Student: How does a small binder hold on to a surface where greasy side chains lie among acidic ones?

Tutor: It has to cover the hydrophobic groups without stranding the charges. That is the problem at this site on a C2H2-type domain-containing protein from the TACK group. Every structure and binding effect here comes from computer modelling, not measurement.

Student: The target sequence is: MPKSRIDKEEISKLIEEKAKEREVDLFIREILEVEQEMFEIEHPGDSAPGKSAFDKFTSTATVHDKIVERKLLLQMMEEIGGPEAIKKLEEARKRQSKTAEKAPQNESRQKLESPLLHIYECAECDFRSSPGKKFELDEHQMETGHSGYKELFL

The starting binder, with two helices, is: MSARERYRRRRQALRDYRQTMDRIFDEMQRRFEESGGDEEAQDEILREFLDLRAAALDRFLAALQ

Predicted starting complex, target first:
């Protein structure tokens, strides 16, 4: 069976496409890790009484630095994967949220943690954060120059 | 500058920034703990942290240009 130059080119393209997909997946994982780190800074566990006073005083600066890192990661991922990469990230965010809701344990355990999350609403426009993610408001304020917010209970 | 060079430069800049911030945090946290609760020393350490962070952030943002 003749193996033409076209066949080799098709295989090379497939390898490049798979490498690009893998790189986008690595970016998505890194972005979600940064988002989780910001969330954990904003919602330390009850056992975090061991968190140092230094960590408490520097928390805001740390979150702002992670917002900058996340922004760069998003830009780099979009440059290699285009709008499809952004769509894939949004799907991964939804899966992560649904997995937390549908933990494979007994359903009777699920009521323990729900009252701690607030929505953060900008005082100057219609912007609203996802529940419990104040860093989304912080990013909004950094991008727009808006200030002030309300907390909404769910 | 080629797109590949820009990508590599931005990845390296992010790695360098994370490394710098890790070092700054570790050193300032160590000094903070050694201060034994002295509020004046703690205030000085926090001011130095913010200055070192601002410089590191400025270098990082410049490398992204």
């Amino acid at each position: 069976m003749p193996k033409s130059r076209i066949d080799k080119e098709e295989i090379s393209k497939l390898i490049e496409e798979k490498a690009k997909e893998r790189e986008v997946d690595l970016f998505i994982r890194e972005i979600l890790e940064v988002e989780q780190e910001m969330f954990e800074i904003e919602h330390p566990g009850d056992s975090a009484p061991g968190k140092s006073a230094f960590d408490k005083f520097t928390s805001t600066a740390t979150v702002h630095d992670k917002i900058v890192e996340r922004k760069l990661l998003l830009q780099m991922m979009e440059e290699i994967g285009g709008p499809e990469a952004i769509k894939k990230l949004e799907e991964a965010r939804k899966r992560q949220s649904k997995t937390a809701e549908k933990a494979p344990q007994n359903e009777s355990r699920q009521k323990l943690e729900s009252p701690l999350l607030h929505i953060y609403e900008c005082a100057e426009c219609d912007f609203r954060s996802s529940p419990g993610k104040k860093f989304e408001l912080d990013e909004h304020q950094m991008e727009t120059g808006h200030s002030g917010y309300k907390e909404l209970f769910l | 500058m080629s797109a590949r060079e820009r990508y590599r430069r931005r990845r390296q800049a992010l790695r360098d920034y994370r490394q710098t911030m890790d070092r700054i945090f570790d050193e300032m946290q160590r000094r903070f703990e050694e201060s034994g609760g002295d509020e004046e020393a703690q205030d000085e350490i926090l001011r130095e942290f913010l200055d070192l962070r601002a410089a590191a952030l400025d270098r990082f943002l410049a490398a992204l240009q």

What happens with L14N and M28I, both in its first helix?

Tutor: The mutant ranks far worse. In the parent sequence, Leu14 rests against target Glu69, Leu72 and Leu73, and Met28 against target Phe54. The mutant has no reliable pose. Polar asparagine plausibly suits that leucine patch poorly, but the two effects can't be separated.

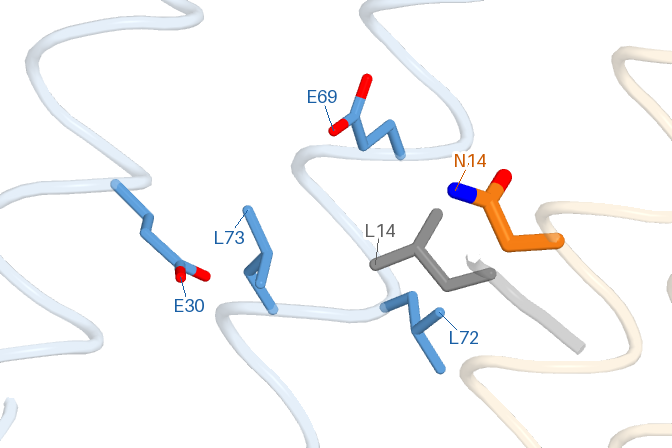
L14N near target Glu69, Leu72 and Leu73, with the old side chain gray, the new one orange and the target blue. The close-ups each come from a single predicted structure, whose polar contacts are dashed; the text follows the consensus of the predictions, so the two can differ.

Student: What about R6W, near the start of that helix?

Tutor: Predicted affinity falls. Tryptophan lies against target Met76 and Glu79, but Arg6's salt bridge to Glu79 goes, as does binder Arg10's. Charge pairing seems worth more here than added surface.

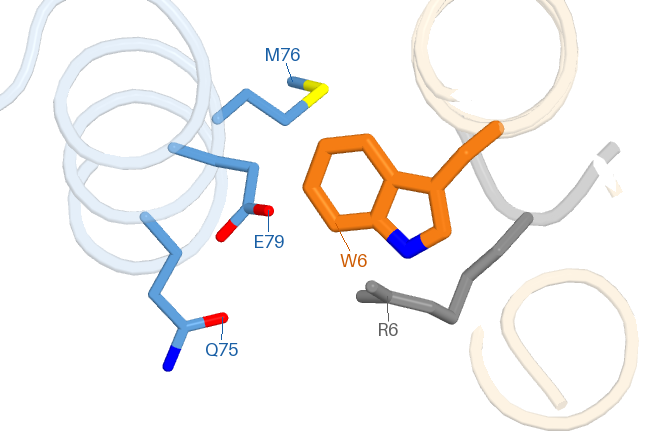
R6W beside target Gln75, Met76 and Glu79.

Student: And R11L?

Tutor: That is a large predicted loss. Arg11 lies along target Phe27 and Met76 and forms a salt bridge with Glu30, while the mutant can't be placed with confidence. Leucine offers grease but no charge, which may be why.

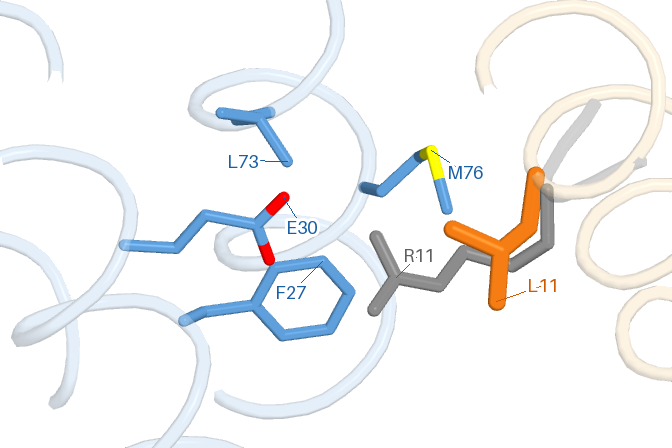
R11L laid onto the parent's pose, with target Phe27, Glu30 and Met76.

Student: How does Y7W fare?

Tutor: It is less likely to bind, by the model. Tyr7 hydrogen-bonds to target Glu23 and touches Phe27 and Met76. The mutant's pose is uncertain, but a bulkier ring without the hydroxyl may be unable to do both jobs.

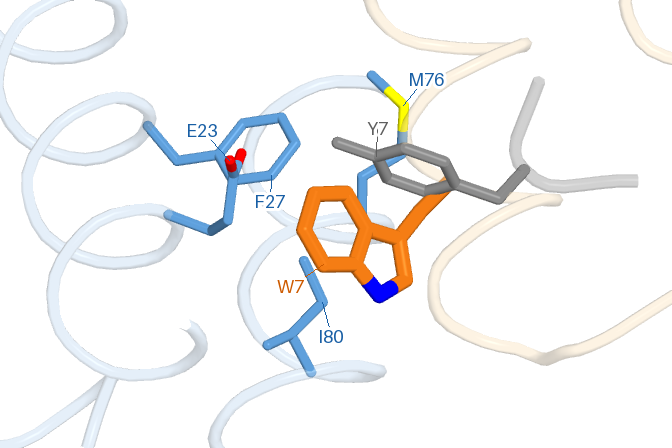
Y7W among target Glu23, Phe27, Met76 and Ile80.

Student: What does A54Q do in the second helix?

Tutor: It ranks better and joins the parent sequence. Neither alanine nor glutamine here touches the target consistently, so the contacts don't explain the gain.

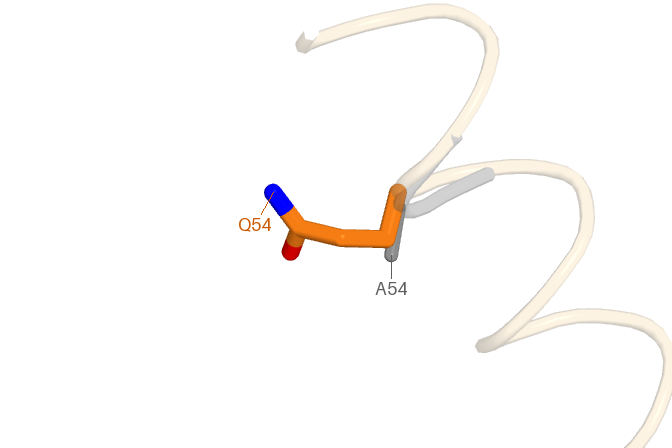
A54Q, with no target residue near enough to draw.

Student: And L61F, further along?

Tutor: It is predicted to be deleterious. Leu61 only grazes target Val68, and phenylalanine settles against it. However, binder Tyr7 loses target Met76 and binder Arg10 loses target Leu72, so the ring may shift the fit in this background.

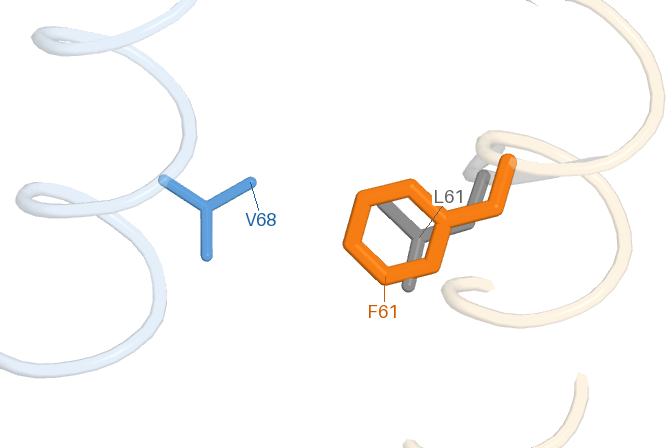
L61F next to target Val68.

Student: What about R6H with F49N, one in each helix?

Tutor: Predicted affinity falls steeply. The parent sequence pairs Arg6 with target Glu79 and sets Phe49 against target Thr58, whereas the mutant has no dependable pose. Histidine is mostly uncharged and asparagine small and polar, so either could be responsible.

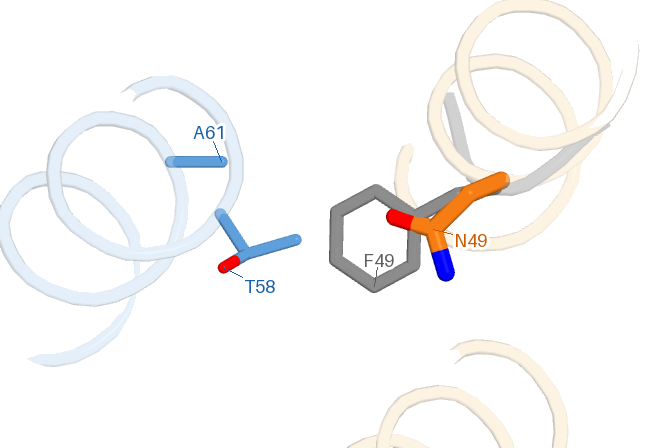
F49N laid onto the parent's pose, with target Thr58 and Ala61.

Student: And F25R, in the first helix?

Tutor: The model makes it more likely to bind, so it is carried forward. Phe25 sits against target Phe54 and Thr58, whereas arginine forms a salt bridge with target Asp65. Binder Arg18 gains packing on target Glu69, although binder Arg10 and Tyr17 lose some of theirs. Pairing with the acid apparently outweighs the ring's contribution.

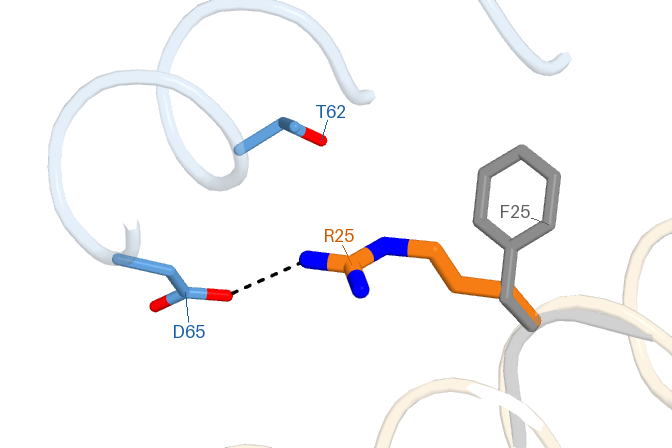
F25R near target Thr62 and Asp65, with the parent laid onto the mutant's pose.

Student: What does L64F do, at the binder's far end?

Tutor: It is predicted to be neutral. Leu64 touches target Leu72, and phenylalanine adds Gln75 and Met76. Meanwhile binder Tyr17 loses its hydrogen bond to target Asp65, and binder Phe60 leaves target Val68, perhaps cancelling any benefit.

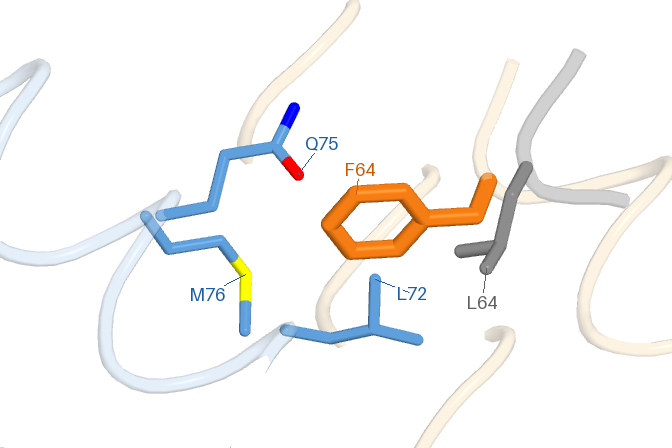
L64F beside target Leu72, Gln75 and Met76.

Student: And L64R?

Tutor: It ranks about the same, so leucine stays. Arginine still leans on target Leu72, presumably through its aliphatic stem. Binder Arg10 and Tyr17 regain packing, while Tyr7 loses target Ile80. This position seems tolerant.

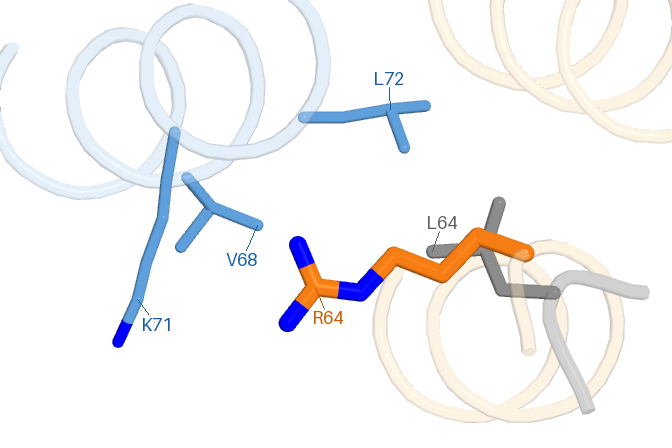
L64R near target Val68, Lys71 and Leu72.

Student: How about F32I, late in the first helix?

Tutor: The predicted loss is large. Phe32 spans target Ala53, Phe54 and Phe57. Isoleucine keeps the phenylalanines but misses Ala53, and binder Leu46 loses target Phe54. This aromatic cluster probably needs a broad, flat ring, beyond mere hydrophobicity.

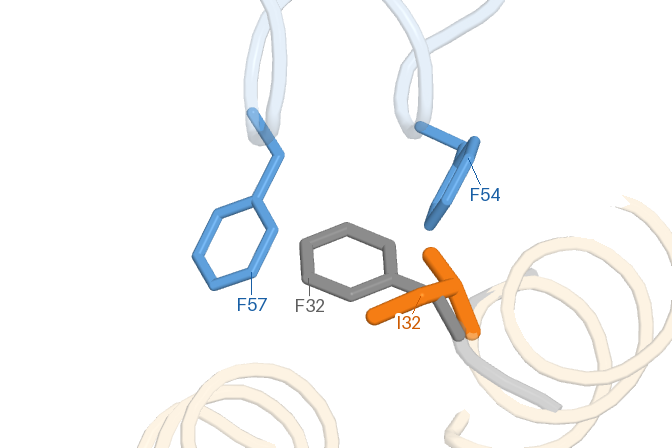
F32I with target Phe54 and Phe57, the parent laid onto the mutant's pose.

Student: And M28E, a turn earlier?

Tutor: It ranks much worse. Methionine covers target Phe54, which glutamate hardly reaches, and binder Phe49 loses target Phe54 and Thr58. A carboxylate is costly to bury, and likely disrupts this cluster.

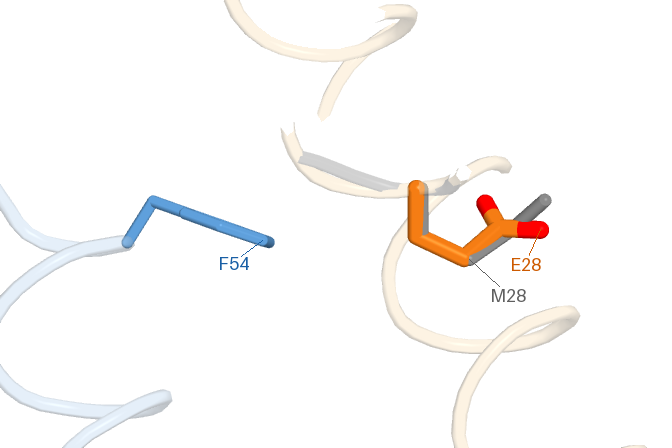
M28E with target Phe54, the parent laid onto the mutant's pose.

Student: What about R18K together with Q29H?

Tutor: Predicted affinity rises, and both enter the parent sequence. Arg18 bridges target Glu30 and Glu69, while lysine keeps only Glu69. His29 touches target Phe54, as glutamine does, and adds a hydrogen bond to Ser52. Elsewhere, binder Arg53 gains a hydrogen bond to target His64 and Tyr17 regains packing, though Arg11 leaves target Met76. Neither change can be credited alone.

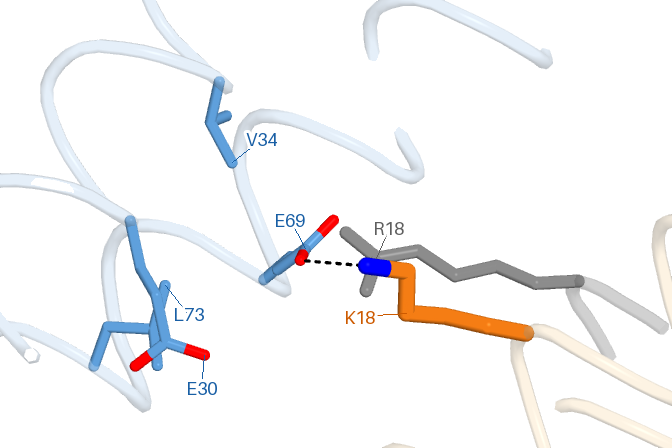
R18K near target Glu30, Glu69 and Leu73.

Student: And R11V with R25H?

Tutor: That mutant is far less likely to bind, by the model. Valine gives up Arg11's contacts with target Phe27 and Glu30, merely brushing Met76. Histidine trades the salt bridge to target Asp65 for contact with Phe54 and a hydrogen bond to Asp55. This fits the earlier preference for arginine at both positions, without showing which matters more.

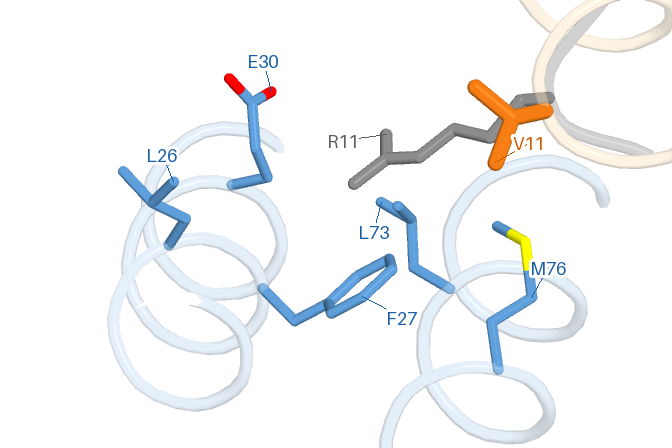
R11V among target Phe27, Glu30, Leu73 and Met76.

Student: What does F60L do in the second helix?

Tutor: It brings a predicted loss. Phe60 covers target Val68 and Leu72, but leucine reaches only Leu72. Binder Arg6 also loses its salt bridge, and Leu14 and Tyr17 some packing, suggesting that the ring helps seat both helices.

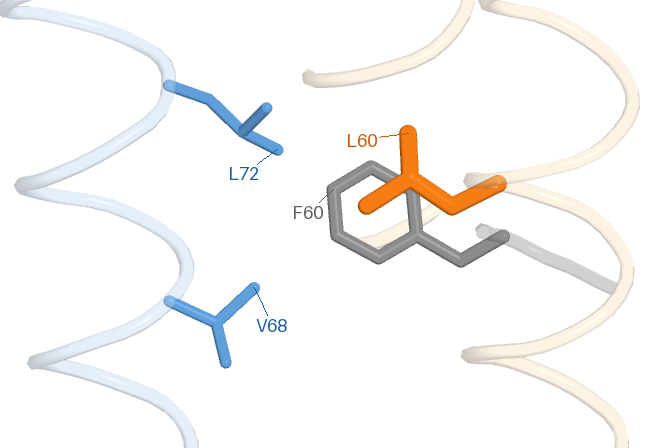
F60L beside target Val68 and Leu72.

Student: How does L61F fare in the current parent sequence?

Tutor: Now it is predicted to be neutral, and isn't kept. Leucine has no lasting target contact, while phenylalanine again meets target Val68, this time without losses elsewhere. In neither background does that contact bring a gain.

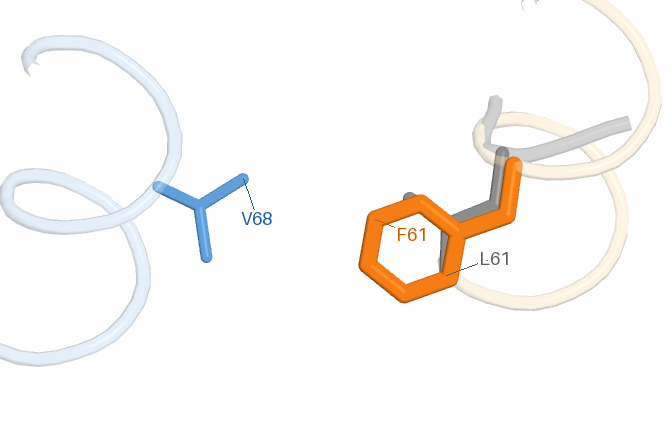
L61F in the current parent sequence, with target Val68.

Student: And F49M?

Tutor: Predicted affinity holds about level, so phenylalanine stays. The ring touches target Phe54, Thr58 and Ala61, whereas methionine lies against Phe57. Binder Arg11, Tyr17 and Met21 gain contacts as Tyr7, His29 and Phe32 lose some. A flexible hydrophobic chain seems an adequate substitute.

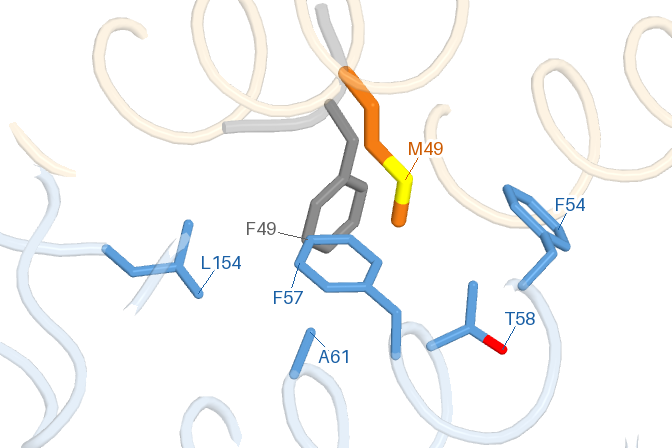
F49M among target Phe54, Phe57, Thr58 and Ala61.

Student: Which design ranks best overall?

Tutor: The one carrying A54Q, F25R, R18K and Q29H. It ranks far better than the start, and its predicted interface is confident. Its sequence is: MSARERYRRRRQALRDYKQTMDRIRDEMHRRFEESGGDEEAQDEILREFLDLRQAALDRFLAALQ

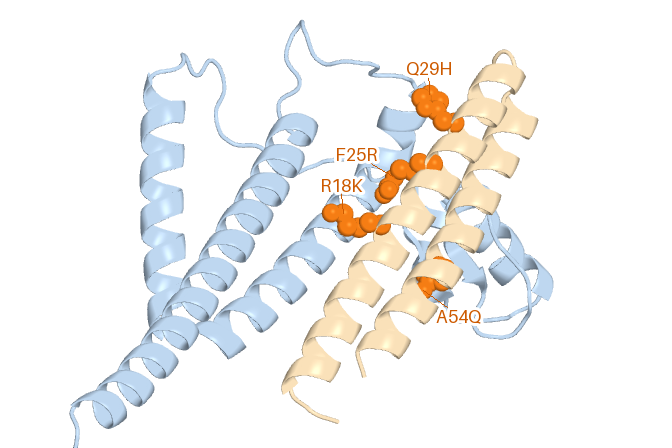
The final complex, with the target pale blue, the binder pale orange and the side chains that differ from the start as orange spheres.

Student: So what does this target want from a binder?

Tutor: The predictions favor hydrophobic cover flanked by long, positive side chains. Binder Phe32 and Met28 cover the patch around target Phe54, helped by phenylalanine or methionine at 49. Binder Phe60 and Leu14 cover the patch around target Leu72.

Binder Arg6 and Arg10 pair with target Glu79, Arg11 with Glu30, Lys18 with Glu69, and Arg25 and Arg53 with Asp65. Binder Tyr7 supplies both a ring and a hydrogen bond to target Glu23. In the final model, the second helix also sets Leu50 against target Ile119 and Leu152, and pairs Asp43 and Asp51 with target Lys133 and Arg128, though no mutant tests these.

The predictions argue against removing the charge at binder positions 6 or 11, shrinking the rings at 32 or 60, enlarging Tyr7, or putting an acid at 28. Extra bulk at 61 or 64 brings no predicted benefit.